The binder in this run covered a mixed surface on a nucleotidyltransferase family protein from Sulfurimonas: a helix bearing aromatic and charged side chains, a neighbouring strand, and the loop beyond it. The starting design was a helical minibinder of 81 residues.

Target sequence: MTLNSIINFLHEHKDELKQDYYVEEIGVFGSYAKHQEKESSDIDFFVKFSQKSYRNLTRLYDYFEKAFGKKVDIITEHKNMRPSLRREIQSSIIYG

Starting binder: NKYMNEQGLKIFLEFVRVRFRLALEEAKKKGMDLYYIFDIYKSMYKMILLQRIESEKERKEIMDKAKEVLKEVLDEFIKNN

Structure prediction before any mutation:
Amino acid sequence: MTLNSIINFLHEHKDELKQDYYVEEIGVFGSYAKHQEKESSDIDFFVKFSQKSYRNLTRLYDYFEKAFGKKVDIITEHKNMRPSLRREIQSSIIYG
Amino acid sequence: NKYMNEQGLKIFLEFVRVRFRLALEEAKKKGMDLYYIFDIYKSMYKMILLQRIESEKERKEIMDKAKEVLKEVLDEFIKNN
Repeated sequence: MTLNSIINFLHEHKDELKQDYYVEEIGVFGSYAKHQEKESSDIDFFVKFSQKSYRNLTRLYDYFEKAFGKKVDIITEHKNMRPSLRREIQSSIIYG
Repeated sequence: NKYMNEQGLKIFLEFVRVRFRLALEEAKKKGMDLYYIFDIYKSMYKMILLQRIESEKERKEIMDKAKEVLKEVLDEFIKNN
């Protein structure tokens, strides 16, 4: 699993993600975006939902874990996100 | 970089309990694996704490307590259902 294959998946499924999973924007950050991933690495996503809820977040976890066959971490856009984390995400993020 | 005081922790853990109980009820109706939902909820709260708490030590302490609550709710749910 590589960054390029993850980004290609996001592009291929963009309409489904928008329409069925309420994903407005999505990017990959962390180890995969920095080309520092290991086989055990989780895939880190930053997501902005058009409709944010625990149910929609849970559904997206399920969708990605089935699609990629591995654990994912999903950070959602939030007005109260601590600035140091926001800067860390923005420093590596690759948008889908 | 915000320190979570004792009352804030109590409120957070009560929220974890209530939301996870509702998630388990939905998962059961849909025939989803309850242990899989438990794993997803651990990941979700880990990320929520990462967003809110600057100290790695404090995040681990709170996350350990959240895991205990999640496990307790799961065990009670399985026993009663």

Every structure here was predicted, and every verdict on binding was computed from those structures rather than measured.

The binder's second helix made most of the initial contacts. Its Ile40, Met44, Met47 and Ile48 lay across a patch formed by the target's Tyr54, Leu57, Thr58, Tyr61 and Ile75. The binder's first helix reached target Tyr54 and Arg55, and the loop after its second helix met target Arg82. A script chose the mutations, and each variant was built on and compared with the best design so far, the incumbent.

## Variant 1: Y41F and E54F

Together, Y41F and E54F were predicted to be very harmful. The binder's Tyr41 had only grazed target Tyr54 and Thr58, while its Glu54 had formed a salt bridge with target Arg82. Phenylalanine cannot pair charges that way, which may have mattered, but the variant had no reliable placement to inspect.

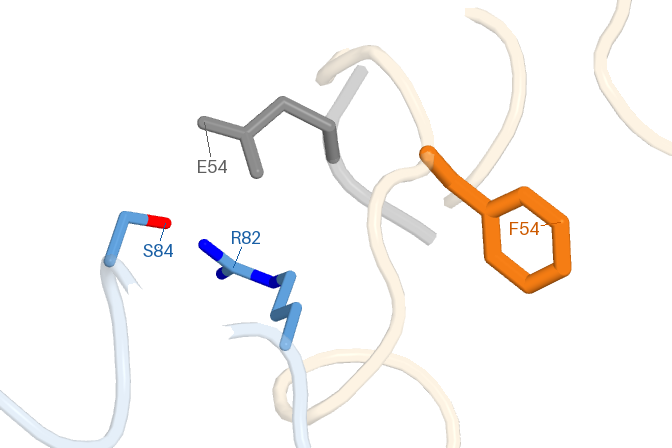
E54F overlaid on the earlier pose near target Arg82 and Ser84, with the old side chain gray, the new one orange and target residues blue. Only one of the repeated predictions is pictured each time, with dashes for its possible hydrogen bonds; the text follows the consensus of the predictions, so the two can differ.

## Variant 2: Q51N and R59S

Q51N with R59S was also predicted to be strongly harmful. The binder's Gln51 had rested against target Met81 and shared a backbone hydrogen bond with Arg82. Removing binder Arg59 should have eased repulsion with that same arginine, so the shorter reach of asparagine was one suspect. With no dependable pose, the cause stayed open.

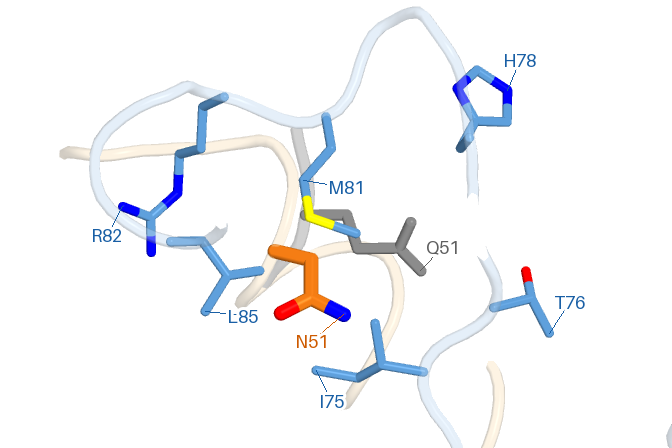
Q51N overlaid on the earlier pose near target His78, Met81 and Arg82.

## Variant 3: E26G and M47Q

The pairing of E26G and M47Q was predicted to be severely harmful. The binder's Glu26 had formed a salt bridge with target Arg55, and its Met47 had lain against target Asp73 and Ile75. No convincing complex emerged. Glycine tends to destabilize helices and glutamine is a polar partner for isoleucine, so either could have contributed.

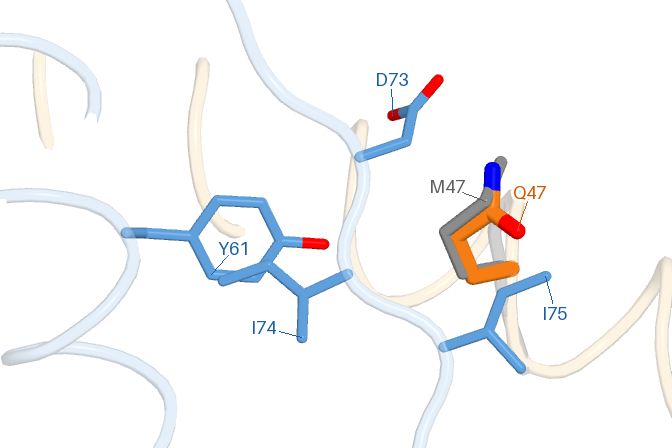
M47Q beside target Tyr61, Asp73, Ile74 and Ile75.

## Variant 4: I40Q and E54S

I40Q plus E54S was predicted to be harmful. The binder docked differently: position 40 left target Thr58 and Tyr61, and its new glutamine hydrogen-bonded to target Thr76 and the Ile74 backbone. Binder Ser54 lost hold of target Arg82. The new polar contacts apparently did not repay the lost hydrophobic packing and salt bridge.

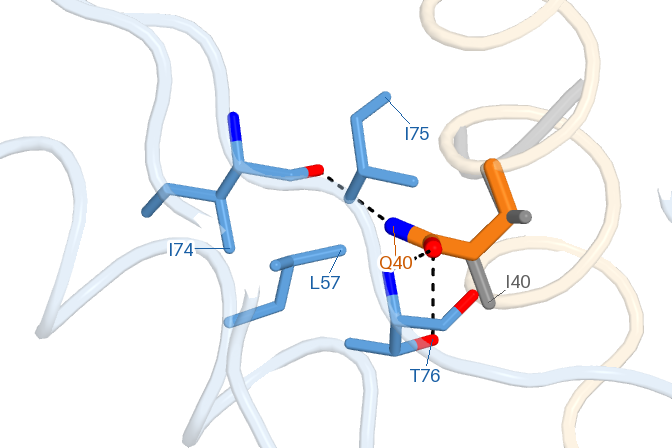
I40Q near target Ile74 and Thr76, with the old binder overlaid on the variant's pose.

## Variant 5: S43R and Q51E

S43R and Q51E were predicted to be very helpful, and this variant became the incumbent. The binder's Ser43 had simply rested on target Tyr61. Arginine reached further, forming a salt bridge with target Glu65 and a hydrogen bond to the Val72 backbone, although it also lay against the like-charged Lys71.

Binder Glu51 kept the backbone bond to target Arg82 and traded Met81 for packing on Ile75 and hydrogen bonds to His78 and the Thr76 backbone. Binder Met47 also gained contact with target Ile74. Both mutations plausibly fastened the helix to the target's strand, and neither could be credited alone.

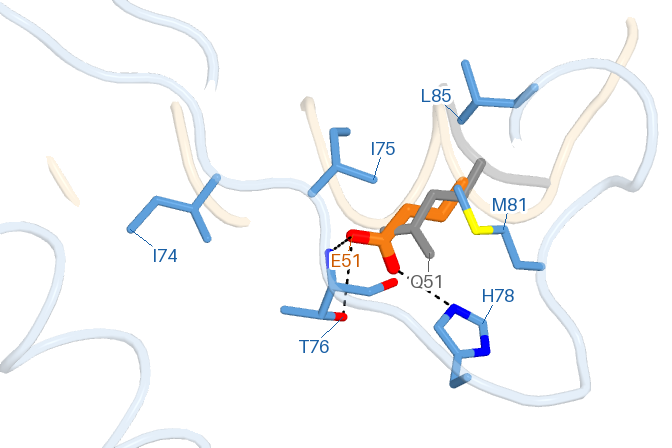
Q51E among target Ile75, Thr76, His78 and Met81.

## Variant 6: R43D and Y45V

Combining R43D with Y45V was predicted to be highly harmful, and left no trustworthy pose. Aspartate put a short, negative side chain where the binder's Arg43 had paired with target Glu65, probably inviting repulsion. Valine removed the ring that binder Tyr45 had laid against target Tyr54.

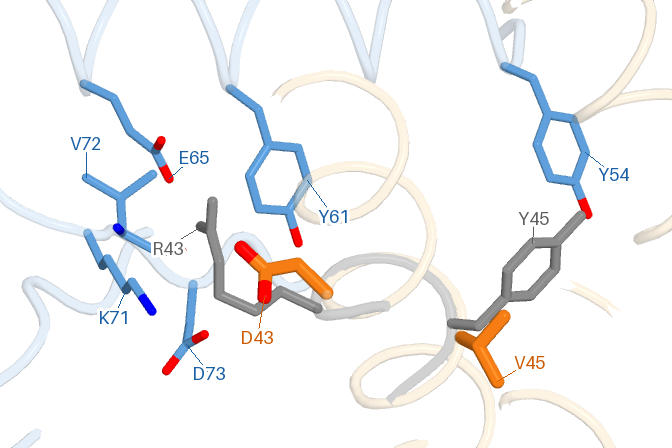
R43D and Y45V overlaid on the earlier pose near target Tyr54, Glu65 and Asp73.

## Variant 7: E26R and E51P

E26R alongside E51P was predicted to be very harmful. The binder took another pose, with neither new residue steadily touching the target. Arginine reversed the charge that had paired with target Arg55. Proline could not reproduce glutamate's hydrogen bonds to target Thr76 and His78, and may have distorted the binder's helix as well.

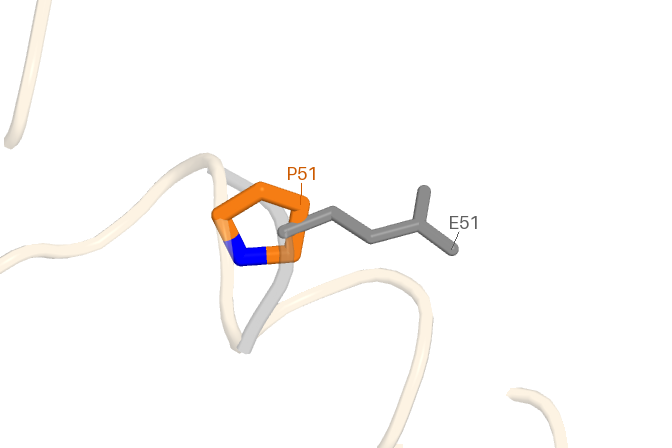
E51P with the old binder overlaid on the variant's pose, and no target residue near enough to draw.

## Variant 8: Y41F and E51L

The predicted effect of Y41F and E51L was strongly harmful, with no settled complex. The binder's Tyr41, which lay against target Thr58, lost only a hydroxyl. Leucine at binder position 51 might have suited target Ile75, but its side chain could not hydrogen-bond to Thr76 or His78. That seemed the likelier cause, though Y41F had also featured in variant 1 and could not be cleared.

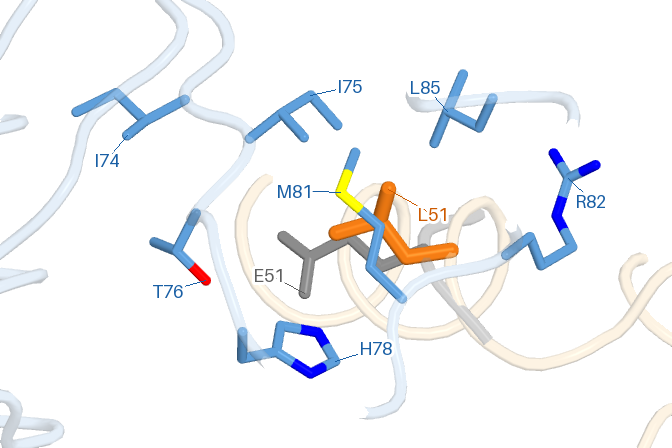
E51L overlaid on the earlier pose near target Ile75, Thr76 and His78.

## Variant 9: I53M and E54D

I53M and E54D were predicted to be harmful. Where the binder's Ile53 had brushed target Arg82, methionine made a hydrogen bond to it through the backbone. Binder Asp54 kept the Arg82 salt bridge but lost glutamate's hydrogen bond to target Ser84, hinting that length mattered here as well as charge.

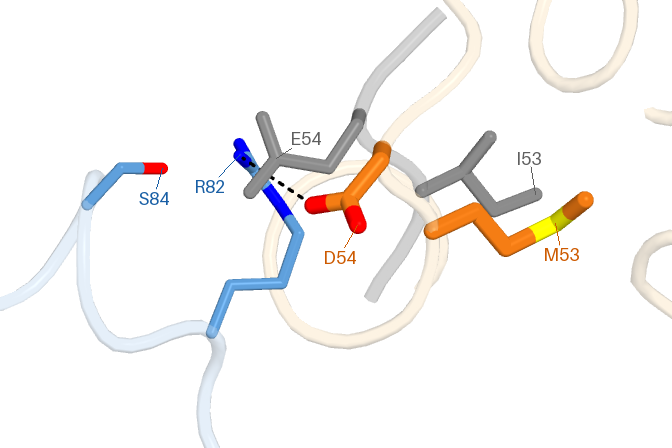
I53M and E54D beside target Arg82 and Ser84.

## Variant 10: K30Y and M44Y

K30Y with M44Y was predicted to be severely harmful. Replacing the binder's Lys30 removed a positive charge near target Arg55, but the tyrosine scarcely touched it. Binder Met44 had nestled among target Tyr54, Leu57 and Tyr61, whereas Tyr44 retained only Leu57.

Nearby contacts shifted too: binder Tyr36 swapped its hydrogen bond from target Asp62 to Glu65, Tyr41 replaced Tyr45 against target Tyr54, and Met47 left target Ile74. A rigid ring probably fitted this patch less well than flexible methionine.

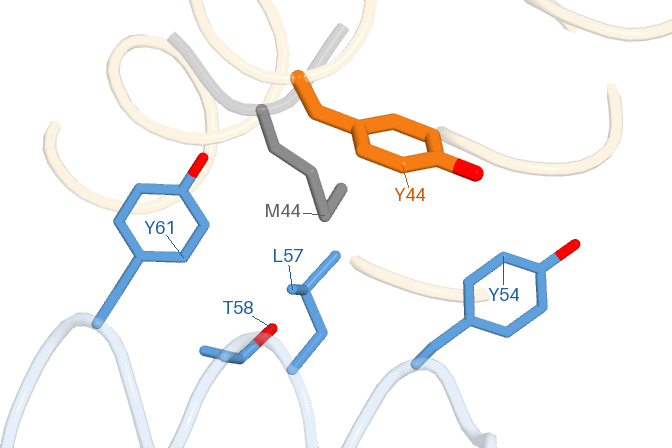
M44Y among target Tyr54, Leu57, Thr58 and Tyr61.

## Variant 11: Y36R and M47L

Y36R and M47L together were predicted to be very harmful. Binder Arg36 exchanged tyrosine's hydrogen bond to target Asp62 for salt bridges with Asp62 and Glu65, which looked favorable, and Glu51 picked up target Leu85. However, binder Leu47 missed target Ile74, and Arg43 no longer rested on target Lys71. Branched leucine may have seated less well on the strand, though these small losses did not fully explain so large a drop.

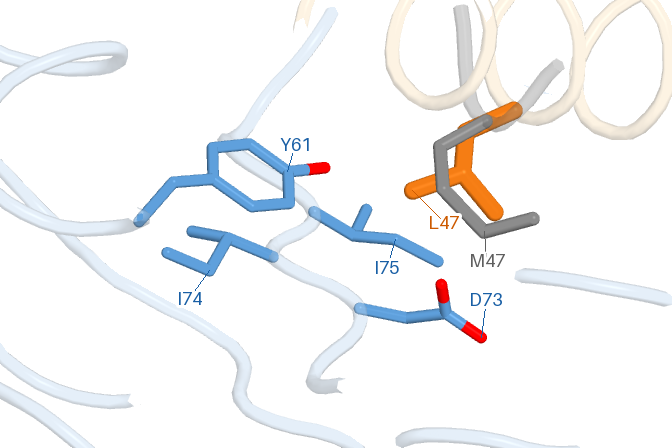
M47L beside target Asp73, Ile74 and Ile75.

## Variant 12: R19I and D39Y

The R19I and D39Y variant was predicted to be strongly harmful. The binder's Arg19 had lain against target Tyr54, and its Asp39 had paired with target Lys71 despite sitting near Glu65. In the altered pose, Ile19 made no lasting contact and Tyr39 met target Asp73, Ile75 and Leu85. The ring may have drawn the binder toward a poorer arrangement.

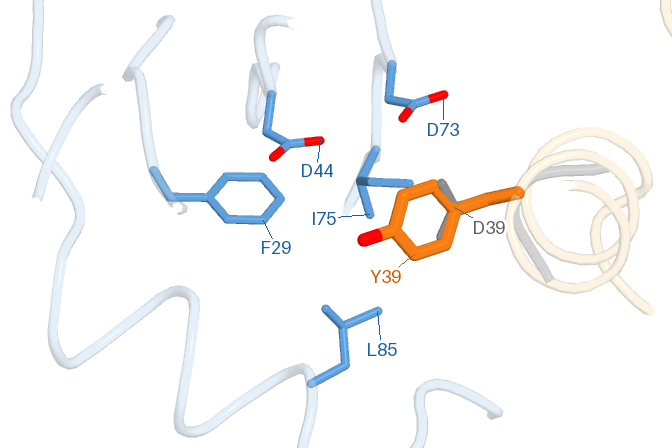
D39Y near target Asp73, Ile75 and Leu85, with the old binder overlaid on the variant's pose.

## Variant 13: E26W and L50M

E26W plus L50M was predicted to be helpful, and both mutations entered the incumbent. Binder Trp26 gave up the salt bridge to target Arg55 and instead lay against the target's Arg55 and Arg59, as broad aromatic rings often do with arginine. Binder Lys30 also ceased to sit near Arg55. Binder Met50 kept leucine's contacts with target Arg82 and Leu85 while adding Ile75. Extra packing at either site could have supplied the gain.

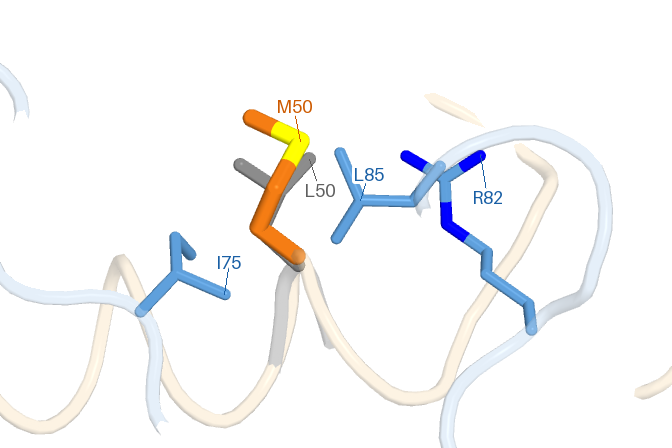
L50M beside target Ile75, Arg82 and Leu85.

## Variant 14: W26D and M50L

W26D and M50L were predicted to be harmful. Binder Asp26 made no stable contact with the target's arginines despite its complementary charge, and restoring Leu50 gave up target Ile75. This supported the packing explanation, again without separating the two positions.

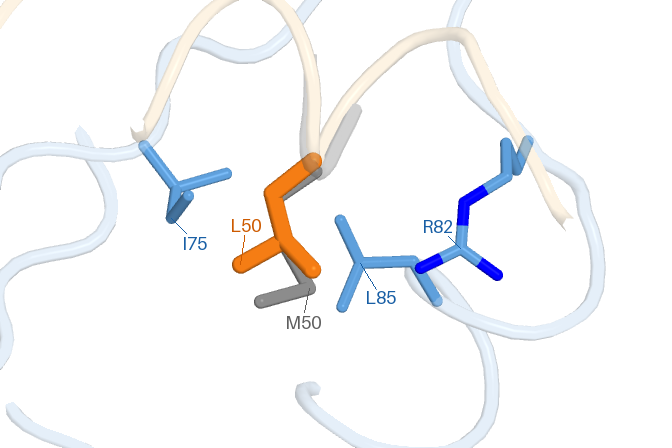
M50L beside target Ile75, Arg82 and Leu85.

## Variant 15: Y36R and K46R

Y36R with K46R was predicted to be helpful, making this the new incumbent. In place of tyrosine's contacts with target Asp62, binder Arg36 formed salt bridges with Asp62 and Glu65 and bonded to the Asp62 backbone, while lying against the like-charged Lys66. Binder Arg43 switched from target Glu65 to Asp42 and Asp73, and its charge no longer crowded Lys71.

Binder position 46 had no steady target contact before or after, so better charge pairing around Arg36 and Arg43 was the likelier explanation. That also pointed to M47L as the trouble in variant 11, although the backgrounds differed.

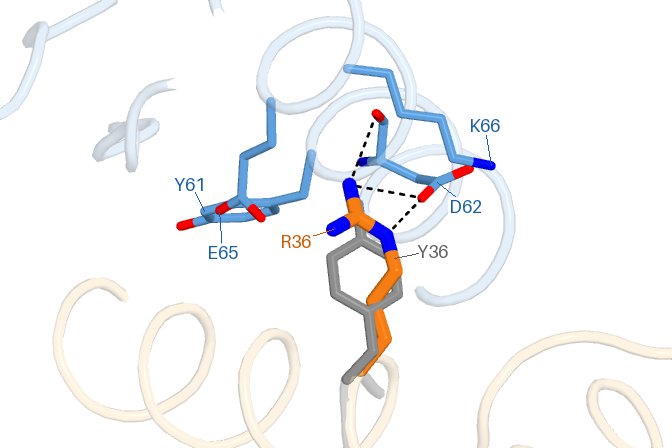
Y36R beside target Asp62, Glu65 and Lys66.

## Variant 16: R43W and R59E

R43W and R59E were predicted to be highly harmful. Binder Glu59 turned repulsion with target Arg82 into a salt bridge, but the binder docked differently. Its Trp43 lay against target Lys52, Tyr54 and Leu57 and bonded to Thr76, abandoning arginine's partners Asp42 and Asp73. Losing that charged anchor probably outweighed the new pairing.

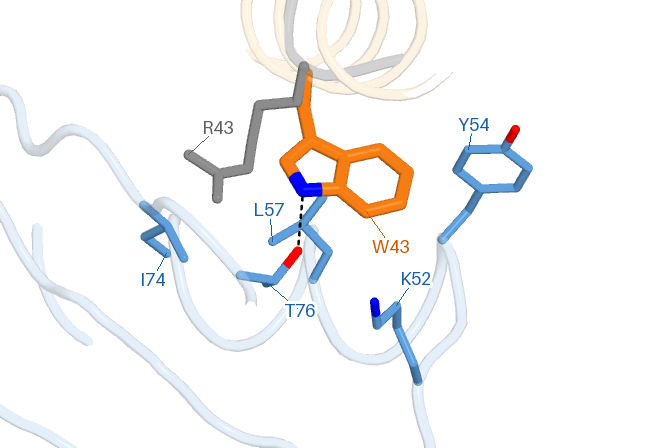
R43W near target Lys52, Tyr54, Leu57 and Thr76, with the old binder overlaid on the variant's pose.

## Variant 17: R43S and E54Q

The combination of R43S and E54Q was predicted to be very harmful. Binder Ser43 hydrogen-bonded to target Tyr61 and Asp73 in place of the salt bridges, and binder Gln54 lost target Arg82 and Ser84. The pose slid, with binder Trp26 leaving the target's arginines for Tyr54 and binder Arg19 losing that tyrosine. Polar side chains without charge apparently could not hold the same alignment.

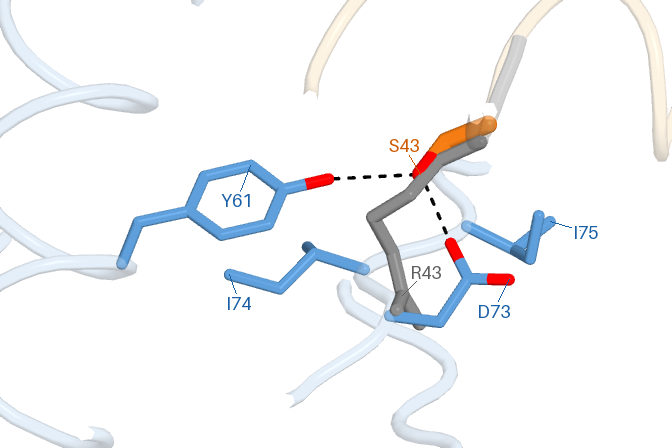
R43S near target Tyr61 and Asp73, with the old binder overlaid on the variant's pose.

## What the target favored

Variant 15 was the overall best, carrying E26W, Y36R, S43R, K46R, L50M and Q51E. Its modelled interface was confident, and its predicted binding was far better than that of the start.

Final binder: NKYMNEQGLKIFLEFVRVRFRLALEWAKKKGMDLYRIFDIYKRMYRMILMERIESEKERKEIMDKAKEVLKEVLDEFIKNN

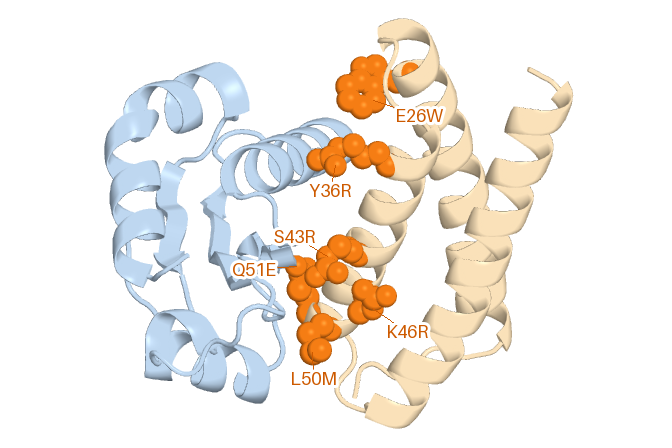
The final complex, with the target pale blue, the binder pale orange and side chains that differ from the start as orange spheres.

Mutations always came in pairs, so preferences at single positions remained inferences. At the centre, the predictions favored hydrophobic binder residues: Ile40 and flexible Met44 against target Tyr61 and its neighbours, Tyr45 and Ile48 on target Tyr54, and Met47 along the strand from Asp73 to Ile75. Toward the edges, they favored binder Trp26 against target Arg55 and Arg59, and Met50 by target Leu85.

Around that core, they favored long, charged side chains on the binder. Arg36 served target Asp62 and Glu65, Arg43 served Asp42 and Asp73, Glu51 hydrogen-bonded to Thr76, and Glu54 reached both Arg82 and Ser84.

The predictions argued against shortening or neutralizing the binder's charged residues at 43, 51 and 54, placing glutamine at 40 or 47, or exchanging the central methionines for a ring or a branched chain. They also warned against trusting an attractive new contact when it came with a different pose or the loss of established anchors.